# Designing a nanobody against a Bradyrhizobium LexA family protein

The target is a LexA family protein from Bradyrhizobium.

Target sequence: MSQKSGARFTEKQGHYLAFIYTYSHMFGRPPAEADMRRHFGVSPPSVHQMIVTLERNGLIRRRADTPRSIEILVRPENLPILSWLGIKPSKSL

Starting nanobody, numbered sequentially along the chain: DVQLVESGGGLVQPGGSLRLSCAASESIGGVPLLAWYRQGPGEQRELVAVISIDGKTKYADSVKGRFTISRDNAKNMVYLLMSNLRPEDTAVYYCNRFGVSPWGQGTQVTVSS

The two are predicted to dock like this:
Amino acid sequence: MSQKSGARFTEKQGHYLAFIYTYSHMFGRPPAEADMRRHFGVSPPSVHQMIVTLERNGLIRRRADTPRSIEILVRPENLPILSWLGIKPSKSL
Amino acid sequence: DVQLVESGGGLVQPGGSLRLSCAASESIGGVPLLAWYRQGPGEQRELVAVISIDGKTKYADSVKGRFTISRDNAKNMVYLLMSNLRPEDTAVYYCNRFGVSPWGQGTQVTVSS
Repeated sequence: MSQKSGARFTEKQGHYLAFIYTYSHMFGRPPAEADMRRHFGVSPPSVHQMIVTLERNGLIRRRADTPRSIEILVRPENLPILSWLGIKPSKSL
Repeated sequence: DVQLVESGGGLVQPGGSLRLSCAASESIGGVPLLAWYRQGPGEQRELVAVISIDGKTKYADSVKGRFTISRDNAKNMVYLLMSNLRPEDTAVYYCNRFGVSPWGQGTQVTVSS
């Protein structure tokens, strides 16, 4: 076990967090569930269940009645986004 | 089950240009983020460029100003125009839906005199 403080999510959860982070940065607002369905090629119930799981695990916050309300609760520097995407982390980033 | 097939790599001199192509097996018209990555010998795969469905782009600092990502949703194609190539750009280049499996075989770019 290489590290306890930084890795509190599965690889699949990490892919969702990386997408949400990058989408939010590029579009200036969070993705809707439909954007995630299209991106990952999965069913609406699958996306919804992942969102519920991320929220339950304290990785995101959202307002249930509000599209595009997802906020990532993990600090960006603590997201291993680059390693999942094949980007080597650097201290000078 | 979307397959992305990279092509257009080759051997080129420093300062040269190449255009990489990526053909998708299914429609990409609704895909929010598409990206090019590269992997040098003994290195981890790294993000090079990202393009959104509405055409916004982001580049790694090492290629900014030299590489241009584009997408043609009607043809299900993604492109990477590489200019002013350097030996350190030598790598296998991959096109992908921002980290979604599976990965293609990639296309080799070698920059050498």

All structures and binding effects here are computed rather than measured, so they may be mistaken.

## p.Val31Thr + p.Pro32Ser + p.Phe98Thr

This mutant underperforms in silico against the starting design, our first reference. In the reference, Pro32 in CDR1 nestles among target Phe19, Tyr23, Asp35, Arg38 and His39, while Val31 only grazes the last two. Phe98 in CDR3 rests on target Phe19 and Thr22.

The mutant cannot be placed reliably on the target, so its contacts are unknown. Trading two rings for small polar side chains plausibly leaves a largely aromatic patch poorly covered.

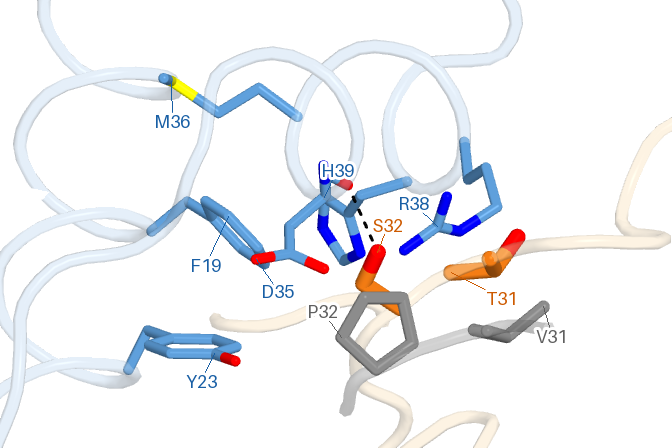
p.Pro32Ser and p.Val31Thr near target Phe19, Tyr23, Asp35, Arg38 and His39, with old side chains in gray, new ones in orange and target residues in blue. Here and below, any dashes link polar atoms that lie close in one sampled model; the discussion ignores those that don't recur across predictions.

## p.Pro32Leu + p.Ser52Tyr + p.Gly99His

Predicted affinity decreases sharply. Besides replacing Pro32, the mutant enlarges Ser52 in CDR2, which lies against target Phe27, and Gly99 in CDR3, which skims target His15 and Leu85. No dependable binding geometry emerges. All three side chains grow, so crowding is a possible cause, but none can be singled out.

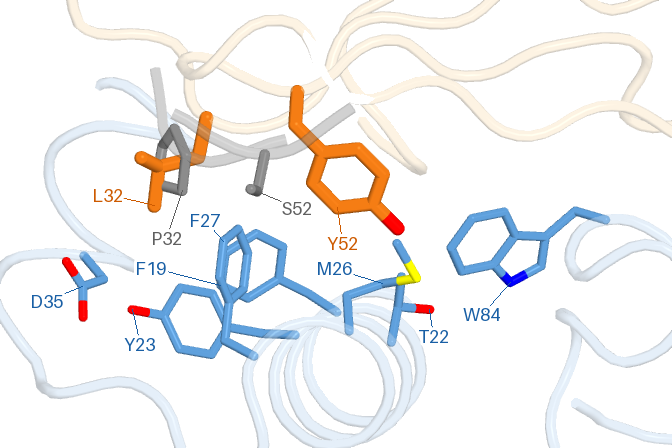
p.Pro32Leu and p.Ser52Tyr beside target Phe19, Tyr23, Met26 and Phe27.

## p.Gly30Asp + p.Lys58Thr + p.Phe98Leu

Together these mutations are predicted to improve binding. Gly30 in CDR1 hardly reaches target Arg38, whereas Asp30 lies against it, putting a negative charge near a positive one. In CDR2, Thr58 keeps the lysine's contact with target Met26 but gives up His25. Leu98 covers target Phe19 and Thr22, as phenylalanine does.

The nanobody also shifts, bringing its Tyr37 onto target Trp84, Leu47 onto target Leu85 and Lys56 onto target Phe27. The gain may come from charge pairing, this added hydrophobic contact, or both. All three mutations enter the reference.

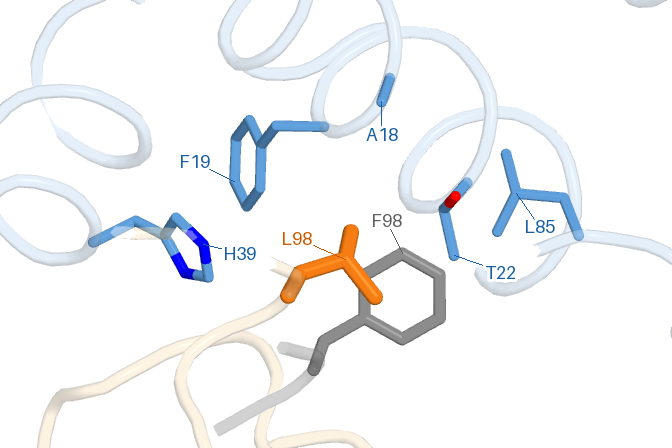
p.Phe98Leu among target Ala18, Phe19, Thr22, His39 and Leu85.

## p.Ser52Arg + p.Arg97Lys + p.Leu98Ala

This combination is computed to be strongly unfavorable. In the reference, Arg97 in CDR3 hydrogen-bonds to target His39, Leu98 covers target Phe19 and Thr22, and Ser52 meets target Phe27. The mutant's placement is too uncertain to read. Lysine may not reproduce arginine's hydrogen bonding, alanine offers far less hydrophobic surface than leucine, and Arg52 brings bulk and charge to a small residue's site.

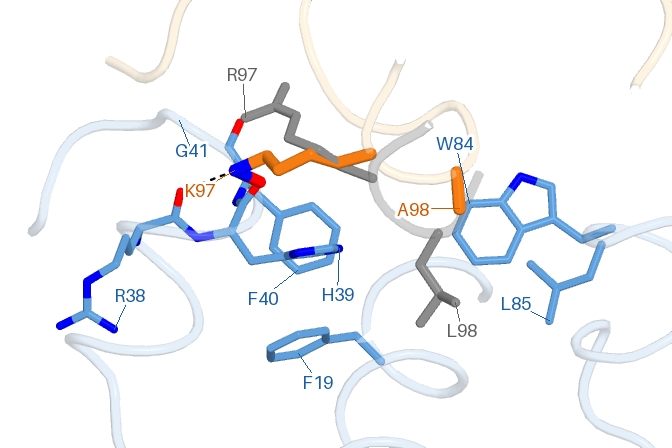
p.Leu98Ala and p.Arg97Lys near target Phe19, Arg38, His39 and Phe40.

## p.Leu98Phe

Restoring phenylalanine on its own is expected to reduce affinity greatly. The ring keeps leucine's contacts with target Phe19 and Thr22 and adds Ala18. Elsewhere, however, binder Leu33 loses target Tyr23, and binder Lys56 loses target Phe27. In this background the larger side chain may fit at its neighbors' expense, though the contacts hardly account for so large a drop. The reference keeps Leu98.

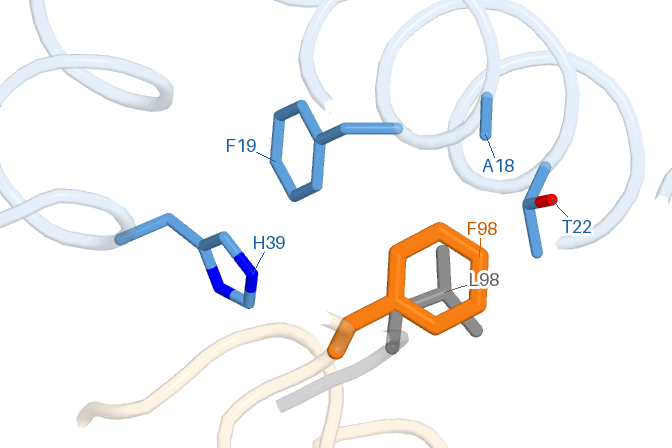
p.Leu98Phe with target Ala18, Phe19, Thr22 and His39.

## p.Val50Glu + p.Ile51Tyr + p.Val100Arg

The mutant underperforms in silico by a wide margin. In the reference, Val50 in CDR2 touches target Met26, Ile51 brushes the same residue, and Val100 in CDR3 sits against target Phe40. The prediction settles on no clear arrangement for the mutant. Both valines face nonpolar partners, so putting charges there is a likely liability, although the bulky Tyr51 could also contribute.

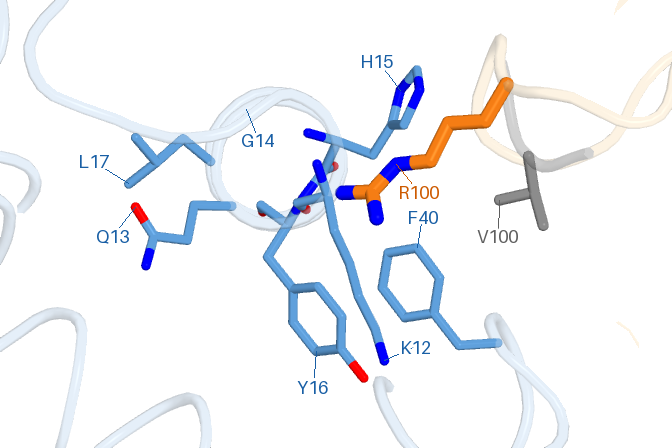
p.Val100Arg, with the mutant laid onto the reference pose, near target Lys12, His15, Tyr16 and Phe40.

## p.Ser52Pro + p.Asp54Leu + p.Tyr59Trp

These CDR2 mutations are predicted to impair binding severely. Pro52 adds target Met26 to serine's contact with Phe27, but Leu54 only grazes Phe27, which aspartate meets fully. Trp59 just reaches target Trp84, where tyrosine has no steady partner.

Binder Leu33 and Ile53 gain contact with Phe27. Meanwhile, binder Tyr37, Leu47 and Lys56 let go of target Trp84, Leu85 and Met26, respectively. Gathering around one aromatic ring apparently does not repay those losses.

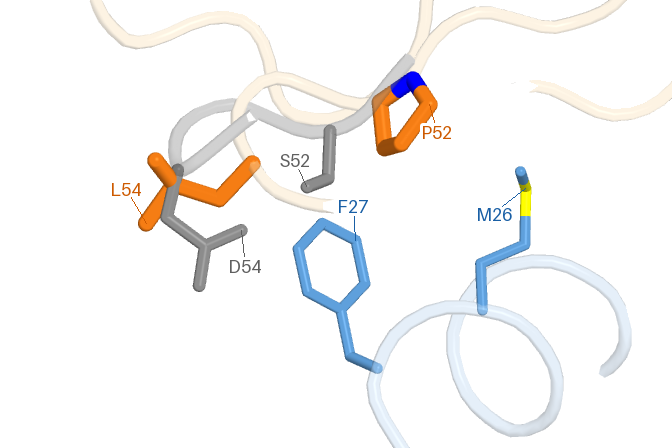
p.Ser52Pro and p.Asp54Leu next to target Met26 and Phe27.

## p.Ser52Asp + p.Asp54Lys + p.Lys56Arg + p.Gly99Ala

Predicted affinity decreases with this set. Asp52 stays on target Phe27, but Lys54 loses it, and Arg56 keeps Phe27 while leaving target Met26. Ala99 retains glycine's backbone hydrogen bond to target His15 and also leans against that residue.

The backbone hydrogen bond to target His39 passes from binder Arg97 to Leu98, and Pro32 loses target Tyr23. Thinner contact along CDR1 and CDR2 may outweigh anything alanine adds.

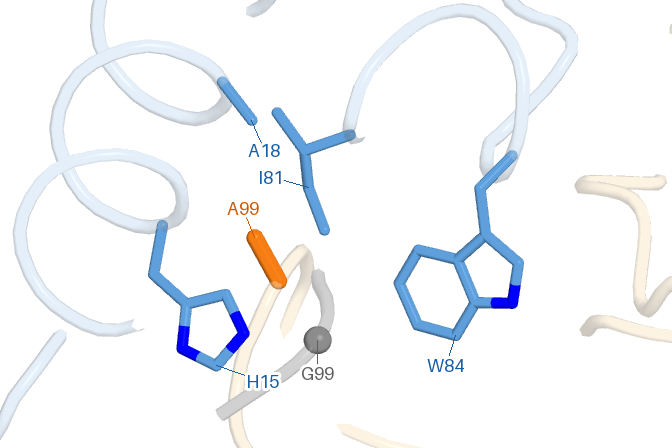
p.Gly99Ala near target His15, Ala18, Ile81 and Trp84.

## p.Gly99Ser

This single mutation is expected to enhance affinity. Glycine can hydrogen-bond to target His15 only through its own backbone. Serine rests against His15 and offers a hydroxyl to that residue's backbone, which probably makes better use of the space.

The pose shifts too: Leu98 again takes over the backbone bond to target His39 from Arg97, and Lys56 leaves target Phe27. With no other mutation present, the gain belongs to Ser99, which joins the reference.

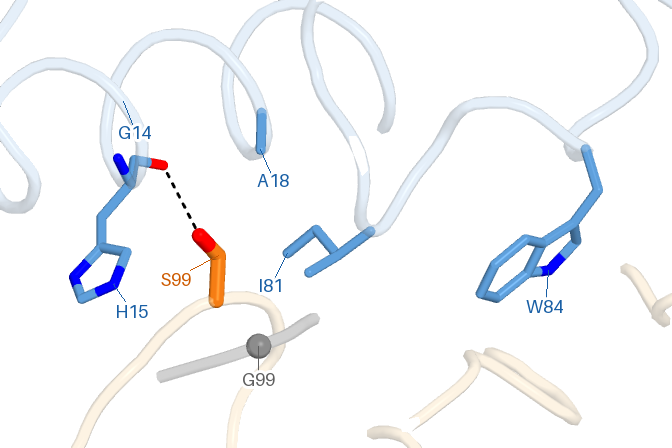
p.Gly99Ser with target Gly14, His15, Ala18, Ile81 and Trp84.

## p.Val31Ile + p.Ile53Ser + p.Lys56Arg + p.Leu98Phe

The mutant outperforms the reference in silico. Ile31 and Ser53, like their predecessors, only skim target His39 and Phe27, respectively. Arg56 keeps lysine's contact with target Met26 and adds a hydrogen bond to its backbone. Leu98 by now lies against just Thr22 on the target, whereas Phe98 spans Ala18, Phe19, Thr22 and Ile81 and keeps the backbone bond to His39. Binder Pro32 loses target Arg38.

The same p.Leu98Phe is strongly unfavorable in the earlier prediction, so its value seems to depend on context. Perhaps Ser99 and the shifted pose seat the ring better, or perhaps the other mutations supply the gain. All four are carried forward.

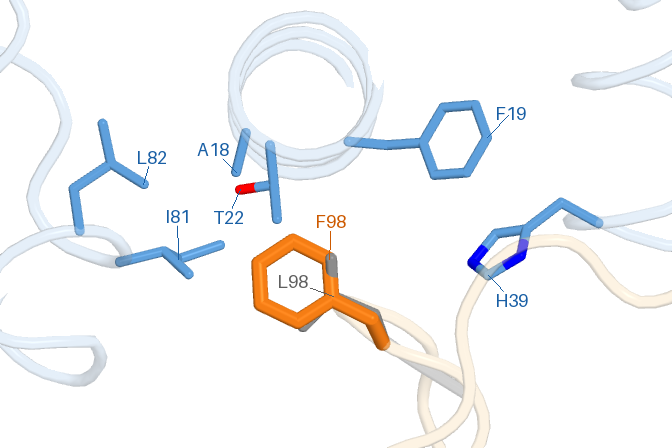
p.Leu98Phe among target Ala18, Phe19, Thr22, His39, Ile81 and Leu82.

## p.Phe98Tyr

Predicted affinity is essentially unchanged. Tyrosine preserves the contacts with target Ala18, Phe19 and Thr22 and the backbone bond to His39. It gains a hydrogen bond to Thr22 but loses Ile81, a polar-for-nonpolar trade that seems to break even. Phe98 stays.

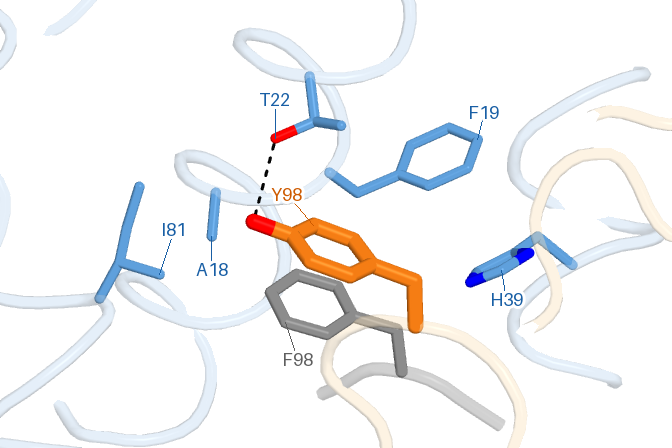
p.Phe98Tyr beside target Ala18, Phe19, Thr22, His39 and Ile81.

## p.Pro32Ser + p.Thr57Ile + p.Ser99Leu

This trio is computed to be unfavorable. Ser32 holds on to target Phe19 and Tyr23 but loses proline's contacts with Asp35 and His39. Ile57 in CDR2 remains as marginal to target Met26 as threonine. Leu99 touches target His15 and Ala18, without serine's hydrogen bond.

Binder Leu33 gains Met26, while Leu47 loses target Leu85 and Phe98 loses Ala18. The reduced coverage at position 32 is a plausible cause, though not an isolated one.

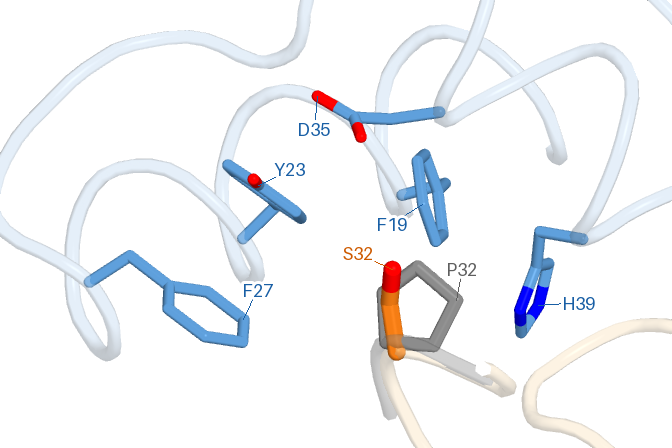
p.Pro32Ser near target Phe19, Tyr23, Phe27, Asp35 and His39.

## p.Ser53Ala + p.Arg56Ser + p.Ser99Arg

These changes are expected to reduce affinity. Ala53, like serine, scarcely meets target Phe27. Ser56 still hydrogen-bonds to the backbone of target Met26 but lacks arginine's long chain to lie against it. Arg99 trades the hydrogen bond to target His15 for contact with Ala18, while still touching His15.

Binder Asp30 gains a backbone hydrogen bond to target Arg38. That appears insufficient to offset the lost contact at 56, the new charge at 99, or both.

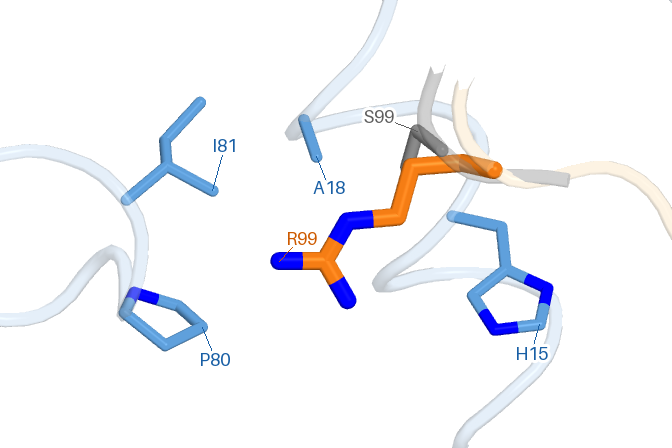
p.Ser99Arg with target His15, Ala18, Pro80 and Ile81.

## p.Ser99Met

Methionine performs about as well as serine in silico. It gives up the hydrogen bond to target His15 but stretches across His15, Ala18 and Leu85. The pose shifts, and binder Leu47 and Phe98 lose target Leu85 and Ile81, respectively. The serine bond therefore looks replaceable by enough nonpolar contact. The reference retains Ser99.

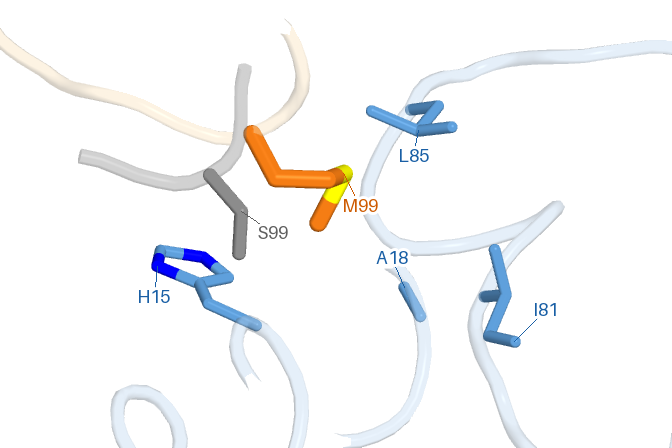
p.Ser99Met against target His15, Ala18, Ile81 and Leu85.

## p.Pro32Asn

On its own, this mutation is predicted to impair binding. Asparagine keeps target Phe19, Tyr23 and His39 but loses Asp35. Binder Leu33 gains contact with target Met26 and a backbone hydrogen bond to His39.

The losses spread further: Leu47 leaves target Leu85, Arg56 loses its bond to Met26, and Arg97 no longer lies against His39. Proline's rigid ring may hold CDR1 in a shape that helps seat the rest of the nanobody.

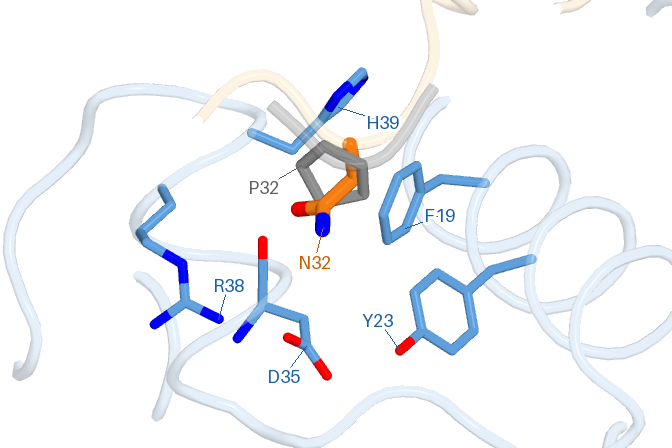
p.Pro32Asn among target Phe19, Tyr23, Asp35, Arg38 and His39.

## p.Thr58Leu + p.Arg97Trp + p.Ser99Asn + p.Val100His

Predicted affinity decreases steeply. Leu58 adds target His25 to threonine's Met26 contact, and His100 adds a hydrogen bond to the backbone of target Phe40 while staying against it. Binder Pro32 and Leu33 also gain target Arg38 and Met26, respectively.

However, Trp97 replaces arginine's side-chain interactions with target His39 with a bond through its own backbone, and Phe98 loses its bond to that residue. Asn99 only brushes target His15. Weakening CDR3's hold on both histidines likely outweighs the additions.

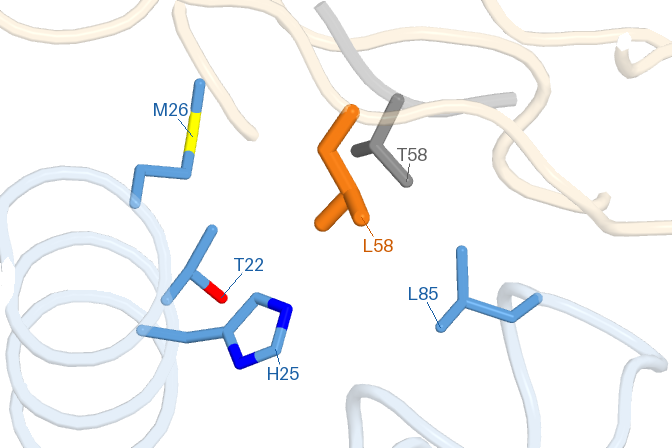
p.Thr58Leu beside target Thr22, His25, Met26 and Leu85.

## The final design

The best design overall is the reference set by the tenth mutant: DVQLVESGGGLVQPGGSLRLSCAASESIGDIPLLAWYRQGPGEQRELVAVISSDGRTTYADSVKGRFTISRDNAKNMVYLLMSNLRPEDTAVYYCNRFSVSPWGQGTQVTVSS

It differs from the start by p.Gly30Asp + p.Val31Ile + p.Ile53Ser + p.Lys56Arg + p.Lys58Thr + p.Gly99Ser, with position 98 back at phenylalanine. It far outperforms the starting nanobody in silico, and its interface is predicted with confidence.

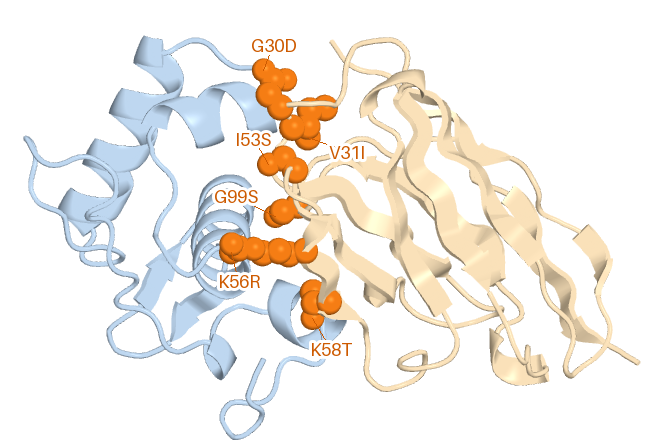
The final complex, with the target in pale blue, the nanobody in pale orange and side chains that differ from the start as orange spheres.

## What this target wants from a binder

The predictions favor nonpolar cover for the helical face around target Phe19, Thr22 and Tyr23, supplied by binder Pro32, Leu33 and residue 98. Every mutant replacing Pro32 underperforms in silico. Position 98 suits a sizable hydrophobic side chain: leucine or phenylalanine depending on context, with tyrosine matching phenylalanine in the final background.

The rest of CDR3 is modelled as holding the target's histidines. Arg97 and the backbone of residue 98 bond to His39, while position 99 meets His15 with either a small hydrogen-bonding serine or a flexible methionine. Binder Val100 covers target Phe40.

Around target Met26 and Phe27, the favored set is binder Val50, a small Ser52, Asp54, a long Arg56 and Thr58. Binder Asp30 complements target Arg38, and framework Leu47 covers target Trp84 and Leu85.

The predictions argue against losing Pro32 and, on evidence from combined mutations only, against charges at 50 or 100, bulk at 52, replacing Arg97 and very small residues at 98. Extra contacts at one site tend not to help when they cost established ones elsewhere.